# Designing an antibody Fv against a Halosimplex PemK/MazF toxin

The target, a type II toxin-antitoxin PemK/MazF family toxin from Halosimplex, or possibly one domain of it: MSEHLRCEVVTHPAIFQSYNRPYVIVSQSANPDYPDQQIALGISTTNAQDSIPISADDWEVGQLSKQSYIVPRYPTVLSATNINHTVGALSQQVVDEAVEALSETIGYS

The starting antibody Fv: VH: QVQLQQWGAGLLKPSETLSLTCGVYGESFSGYYWSWVRQPPGKRLEWIGEINDGGTTNYHPSLKSRVTISLDMSKNQFSLNLTSVTAADTAVYFCARFPDYYQDGSDPWGQGTLVTVSS VL: DIQMTQSPSFVSASVGDRVTITCRASQGIRYGLAWYQQKPGKAPKLVIYAADKLASGVPSRFSGSGSGTEFTLTISSLQPEDFATYYCQHDSNITSFGQGTKLEIK

The predicted pose of the binder on its target:
């Protein structure tokens, strides 16, 4: 059973880097072949045109200290063993919006 | 490995504008906020404000009317302007990057610049 | 705005002592709490980030704990190089520092 669920915001090392970044988990369940793995989208303080702003109302639990944006162009696979800690959780609505933006980027319609 | 180095004039008269620049070496601006902090002699650290690579700024409310922080992406530098200085603005000024949830706990600060506002 | 209040303002202790410094936030915080060490004439140096994570190169005698409104920095066995002023810091859209705790070694 994964300890991390969809919409959770966690900190995890960036790909090929030693430093942590926040990510929001977007997968509904763990990978059945690799049960510690989840699909996530990066979160940044940079407001890019394609990014989804996170408002105070979007947090079910917790918060980030800075105004932040979900970055749909940066999907990645997280390993639960490398998660540093849980920040909180976002609403299903804002996560669904971010996944829709990812789908548009990768060409699914 | 990341280094912050700062420069600017350290002696000002009342009503002048303080102007300091901080160069960032060994890392890009991307994904971070970059800050200015000051410390009056014998007093606590005072945060002035910050800027990110998208140009978003946050300023301490008590200084907001006099402070401008800007960045130059081509030179990998960010700067502080504080207008209408008085003796109360005498302090050591630092540039810094604060930890958020990103790093292994490395958090570089500039070397500090003593700014004295004469009477 | 979240106000950060440190206690005590001043500690006098001997090498080998255990020292605890407390930082209280005016409202609950969940993330972005840091502890800095500053020696005279130097820029502050990060000791603890995210309330309880040890910064790079910092000796393991330093530890942080706490959540909500109350946070502590502990030095388990004080060394001569540890005398300094210590600041807690909350990093948000408006960053706040505590007033500092001066640690002197006898």

The site combines strand residues, including N20, P22, N84 and H85, with loops at Q17–Y19, T45–T46 and Q63–S68. Antibody residues carry H: or L: for the heavy or light chain and are numbered sequentially along each; unprefixed residues are the target's.

Every structure here, and every gain or loss in binding, is computed rather than measured. Each variant is compared with the parent sequence, the best design up to that point.

## Around the Q63–S68 loop

In the model, L:G32Y makes the binder stickier toward the target. The CDR-L1 glycine has no steady contact, whereas tyrosine lies against Q63, L64 and S65 and hydrogen-bonds to the Q63 backbone. The ring seems to cover unused surface, and neighboring L:R30 now reaches Q63 too. This becomes the parent sequence.

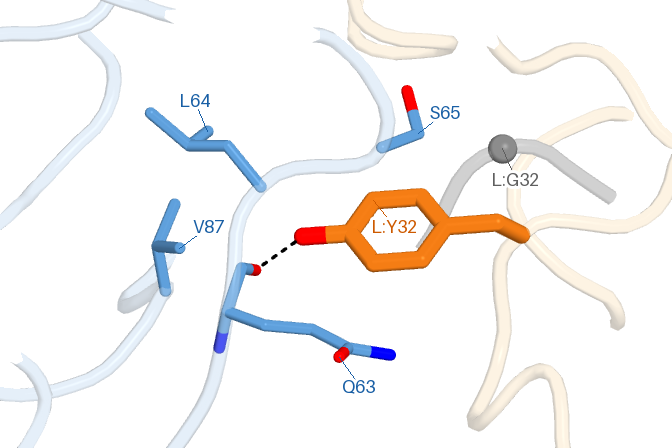
L:G32Y beside Q63, L64, S65 and V87, with the old side chain gray, the new one orange and target residues blue. Here and below, any dashes link polar atoms that lie close in one sampled model; some don't hold up in repeat predictions, and the text doesn't count them.

L:Y32G + L:S92Y shifts predicted binding unfavorably. The variant removes the new ring and adds one in CDR-L3, where the serine's backbone bonds to K66. No reliable pose emerges, so the new contacts are unknown, but a tyrosine here evidently does not make up for the one removed.

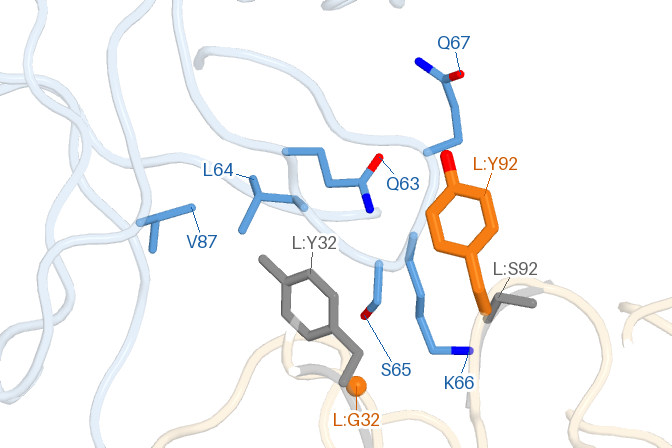
L:S92Y + L:Y32G overlaid on the parent's pose, near Q63–Q67 and V87.

With H:E50V + H:Y101W, the binder is expected to hold the target far more loosely. Valine cannot keep the salt bridge from H:E50 to K66. Tryptophan replaces a CDR-H3 tyrosine that nestles against P22, T45 and L64 and hydrogen-bonds to S68. The model cannot place this variant with confidence, and either substitution could be responsible.

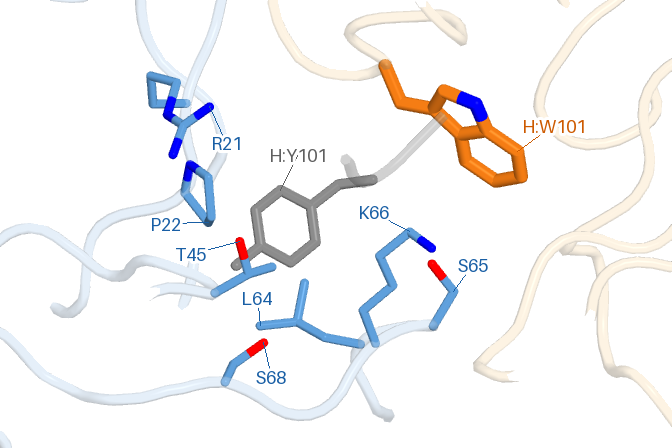
H:Y101W overlaid on the parent's pose, among P22, T45, L64, K66 and S68.

H:P99S + L:S92G is predicted to bind better than the parent sequence. H:99 makes no steady contact as either residue, and L:92 keeps its backbone bond to K66. Elsewhere, H:Y101 gains K66, H:S30 meets Y19 and L:D91 makes a backbone bond to S65, while H:D100 loses a salt bridge to R21. Both substitutions allow more backbone freedom, which may help the loops settle. The pair is carried forward.

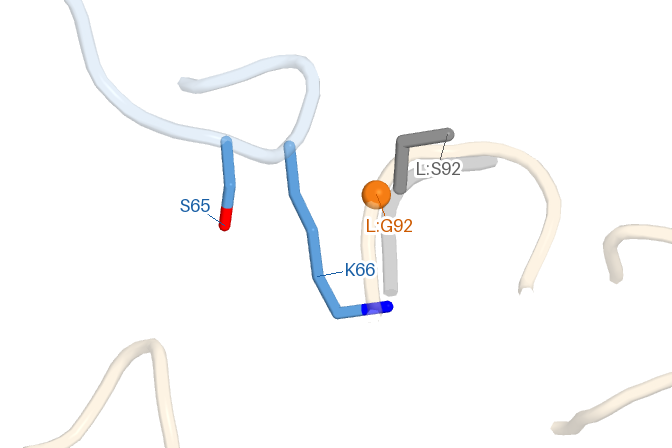
L:S92G next to S65 and K66.

## CDR-L1 and the target's Q63

L:Y32F leaves the modelled binder less sticky. Phenylalanine still covers Q63, L64 and S65, but lacks the hydroxyl that bonds to the Q63 backbone. Although the H:S30 contact with Y19 also disappears, the simplest reading is that the hydroxyl adds something the ring alone cannot.

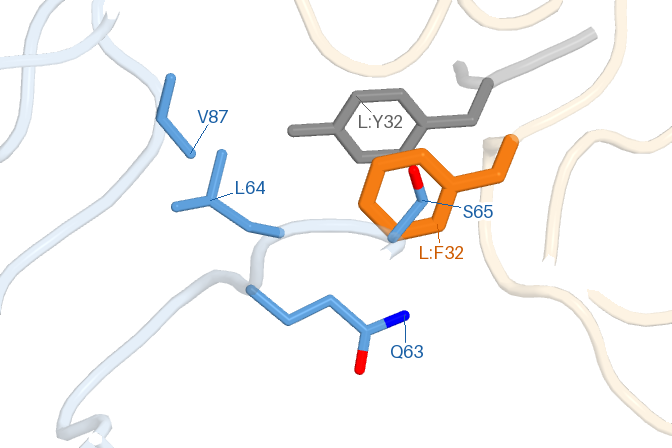
L:Y32F alongside Q63, L64, S65 and V87.

Placed in the parent sequence, L:G28H + L:Y32P sharply weakens predicted binding. L:G28 only grazes Q63, and histidine finds no steady partner. Proline gives up all the tyrosine's contacts, and H:N52 loses its hydrogen bonds to T45 and T46. The missing tyrosine is a likely cause, though the histidine may contribute.

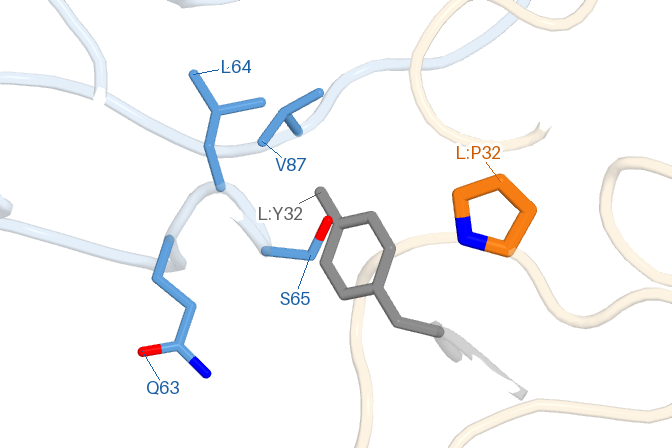
L:Y32P with Q63, L64, S65 and V87.

For H:Y33F + L:Y32L, the prediction is much looser binding. In CDR-H1, phenylalanine rests against T45 and K66 just as tyrosine does. Leucine at L:32, however, keeps only S65, and L:R30 slips off Q63. This suggests that a shorter, branched hydrophobic side chain cannot span the loop as tyrosine does.

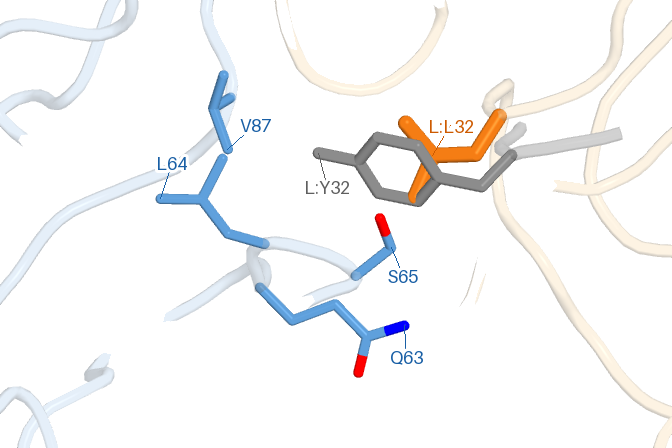
L:Y32L facing Q63, L64, S65 and V87.

Relative to the parent sequence, H:Y33F + L:R30G probably binds better, by the model's estimate. H:F33 again preserves the T45 and K66 contacts. L:R30 touches G62 and Q63 and bonds to the Q63 and V87 backbones, while glycine merely brushes Q63. The contacts do not explain the gain, and neither substitution is tested alone. Both join the parent sequence.

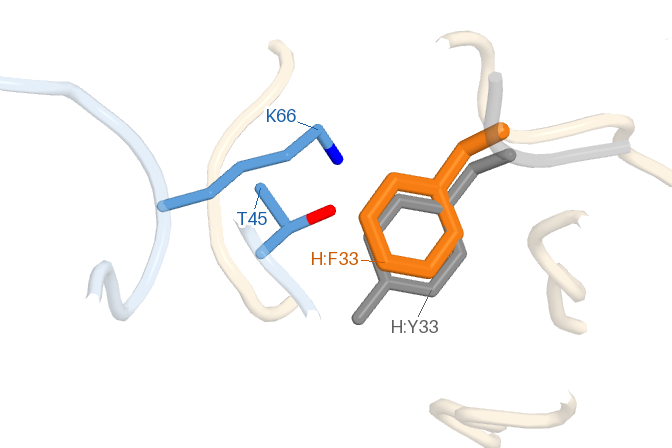
H:Y33F against T45 and K66.

## CDR-H3, the strands and the T45–T46 loop

H:G54D + H:Y101R makes the binder less sticky in the model. Aspartate turns a faint CDR-H2 contact with T46 into packing and a hydrogen bond, although H:N52 loses its own bond there. Arginine keeps none of the tyrosine's contacts with P22, T45, L64, K66 or S68. H:Y102 picks up T11, N20 and P22, apparently without compensating. A flexible, positive side chain may be a poor fit between P22, L64 and the likewise positive K66.

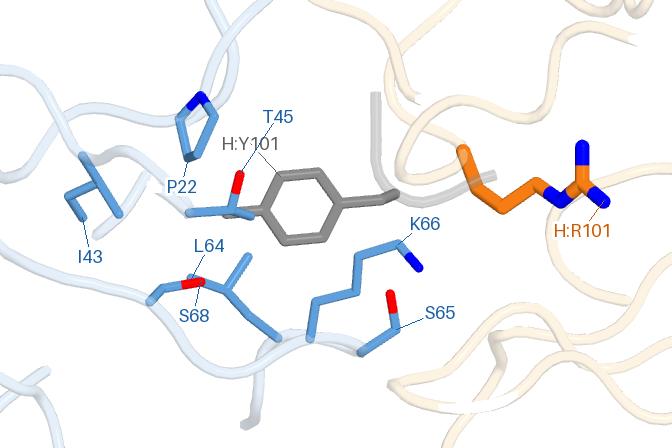
H:Y101R near P22, T45, L64, K66 and S68.

H:Y102Q + H:Q103L leaves predicted binding about where it was. H:Y102 only skims N20, and its replacement has no steady contact. H:Q103 makes backbone hydrogen bonds with N20 and N84 and leans on H85; leucine lies against T11, N20 and R21 instead. The new packing may offset what is lost, which includes the L:D91 salt bridge to K66. The parent sequence stays.

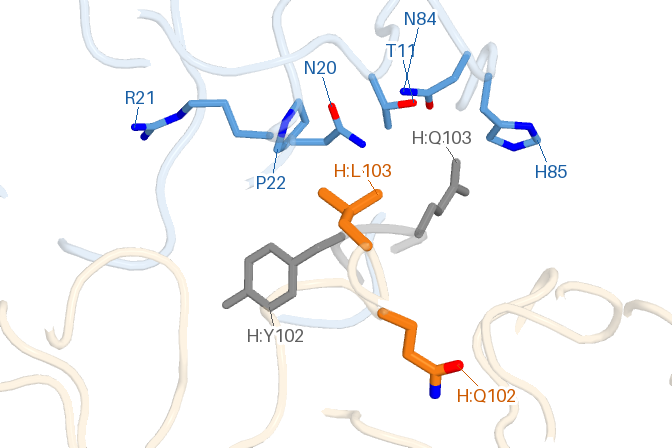
H:Q103L + H:Y102Q among T11, N20, R21, P22, N84 and H85.

With H:Q103L + L:Y31K, the computed grip is far looser. The pose shifts: leucine now just grazes T86, and H:Y32 leaves Y19. L:Y31 has no steady contact in the parent sequence, and lysine only brushes A56 and Q63, so nothing substantial replaces the glutamine's interactions.

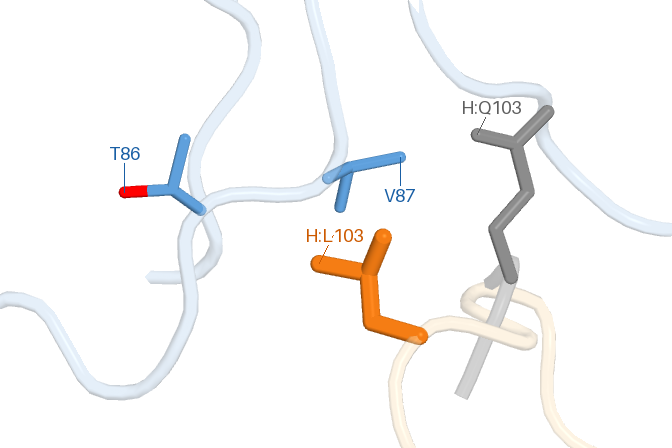
H:Q103L near T86 and V87, with the parent overlaid on the new pose.

H:N52T + L:K53N is predicted to bind much worse than the parent sequence. H:N52 hydrogen-bonds to T45 and T46, whereas threonine makes no steady contact, perhaps because it lacks the amide's reach. The CDR-L2 position stays marginal, near H85 before and N84 and H85 after. H:D100 gains T45, but the lost asparagine bonds look like the more important change.

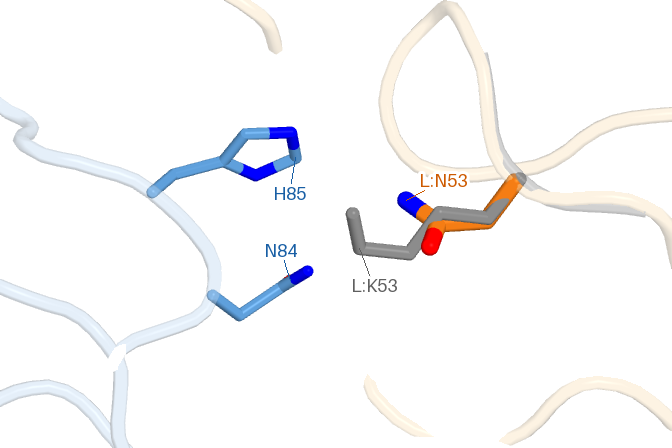
L:K53N by N84 and H85, with the parent overlaid on the new pose.

H:Q103L alone makes the modelled binder about as sticky as before, and is not kept. Leucine again trades N84, H85 and the backbone bonds for packing against T11, N20 and R21. This implicates L:Y31K, alone or in combination, in the earlier large loss. L:Y31 may support its loop without steadily touching the target.

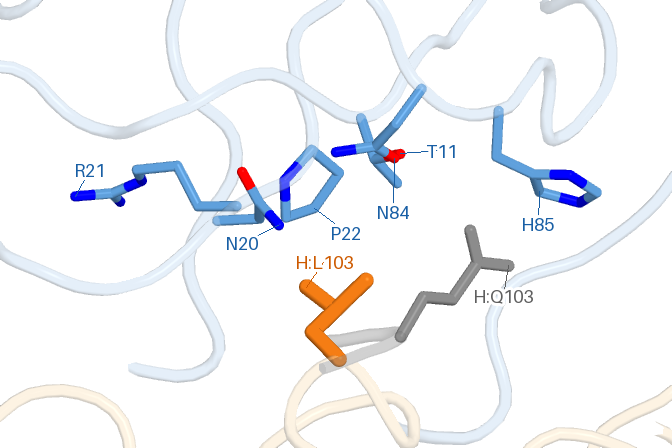
H:Q103L with T11, N20, R21, P22, N84 and H85.

## Between Y19 and S65

In the parent sequence, H:S28I + L:Y32R shifts predicted binding strongly for the worse. H:28 has no steady contact before or after. Arginine touches and hydrogen-bonds to S65 but abandons Q63 and L64. The pose moves, and H:D100 gains R21 and T45 while H:N52 loses T45 and T46. Length and hydrogen bonding seem unable to replace the flat ring.

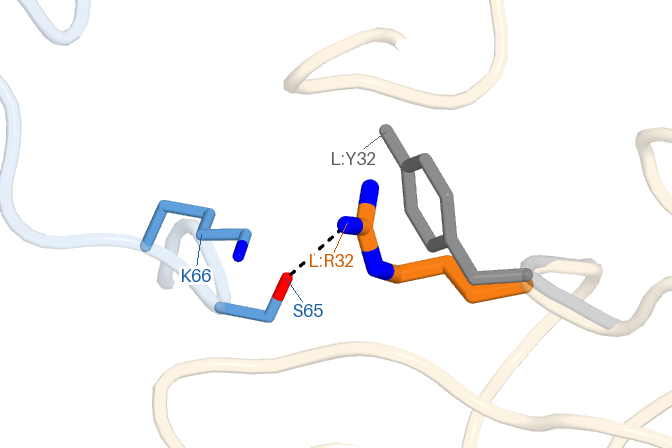
L:Y32R near S65 and K66, with the parent overlaid on the new pose.

For H:G31R + L:G92K, the model expects looser binding. Arginine builds a faint Y19 contact into real packing. Lysine reaches S65 and bonds to Q63, but the glycine's backbone bond to K66 is gone. H:Y102 gains contacts, while H:Y32 loses Y19 and H:N52 loses T45 and T46. The long side chains may be displacing more useful interactions.

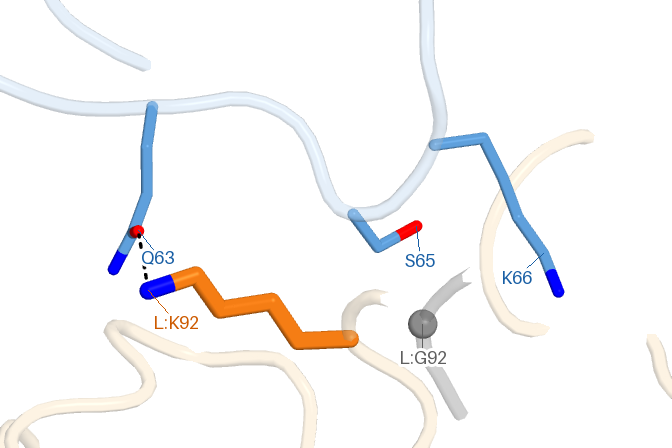
L:G92K beside Q63, S65 and K66.

Relative to the parent sequence, H:Y101V is predicted to bind far worse. Valine only grazes N20, forfeiting the packing with P22, T45, L64 and K66 and the hydrogen bond to S68. This lone substitution shows how much the model depends on the tyrosine; valine is presumably too short to bridge these residues.

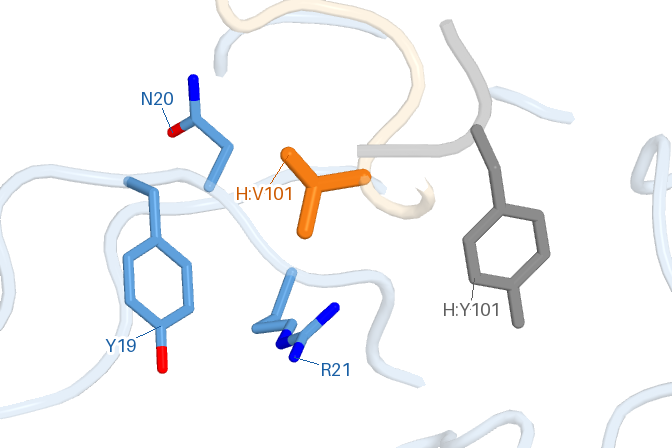
H:Y101V near Y19, N20 and R21, with the parent overlaid on the new pose.

H:D104S + L:Y32R renders the binder much less sticky in the model. H:D104 hydrogen-bonds to N20, including its backbone, and the shorter serine makes no steady contact. Arginine keeps only packing with Q63, the pose shifts, and H:Y101 loses L64 and K66. Since L:Y32R also accompanies a large loss without H:D104S, the aspartate's own share is unclear.

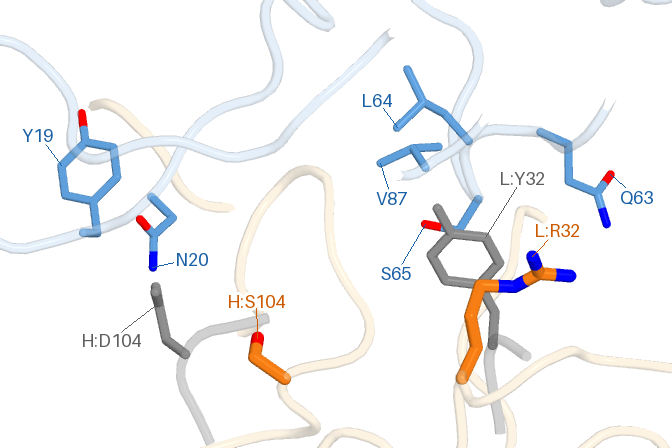
L:Y32R + H:D104S with Y19, N20, Q63, L64, S65 and V87.

## What this target wants

The best design carries H:Y33F + H:P99S + L:R30G + L:G32Y + L:S92G: VH: QVQLQQWGAGLLKPSETLSLTCGVYGESFSGYFWSWVRQPPGKRLEWIGEINDGGTTNYHPSLKSRVTISLDMSKNQFSLNLTSVTAADTAVYFCARFSDYYQDGSDPWGQGTLVTVSS VL: DIQMTQSPSFVSASVGDRVTITCRASQGIGYYLAWYQQKPGKAPKLVIYAADKLASGVPSRFSGSGSGTEFTLTISSLQPEDFATYYCQHDGNITSFGQGTKLEIK

It is predicted to bind far better than the starting Fv, with moderate confidence in the modelled interface.

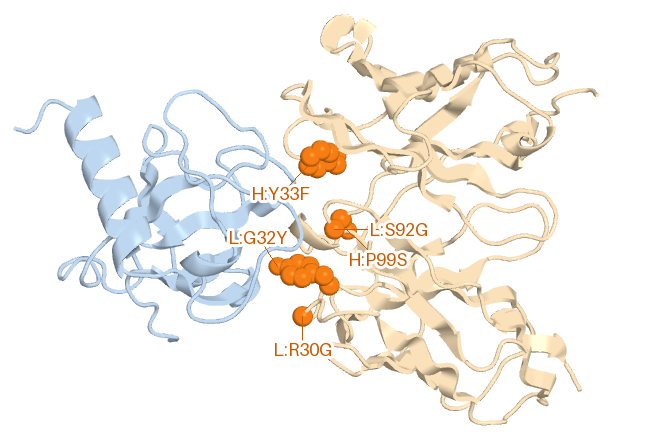
The whole complex, with the target pale blue, the binder pale orange and side chains that differ from the start as orange spheres.

The predictions most clearly favor tyrosine at L:32 and H:101, each combining a broad ring with a hydrogen bond. L:Y32 covers Q63–S65 and bonds to the Q63 backbone, while H:Y101 spans P22, T45, L64 and K66 and bonds to S68. Every variant replacing either is predicted to bind worse.

Around K66, the favored design has acidic side chains at H:50 and L:91, an aromatic ring at H:33 and glycine at L:92, where the backbone makes the bond. It also keeps H:N52 for T45 and T46, and H:D104 for N20. These choices are less certain, since none is tested alone. H:103 accepts glutamine or leucine, and H:102 appears tolerant.

The predictions argue against shrinking either key tyrosine, and against adding long positive side chains to gain contacts: every variant that introduces arginine or lysine fares worse, though always with a second substitution alongside.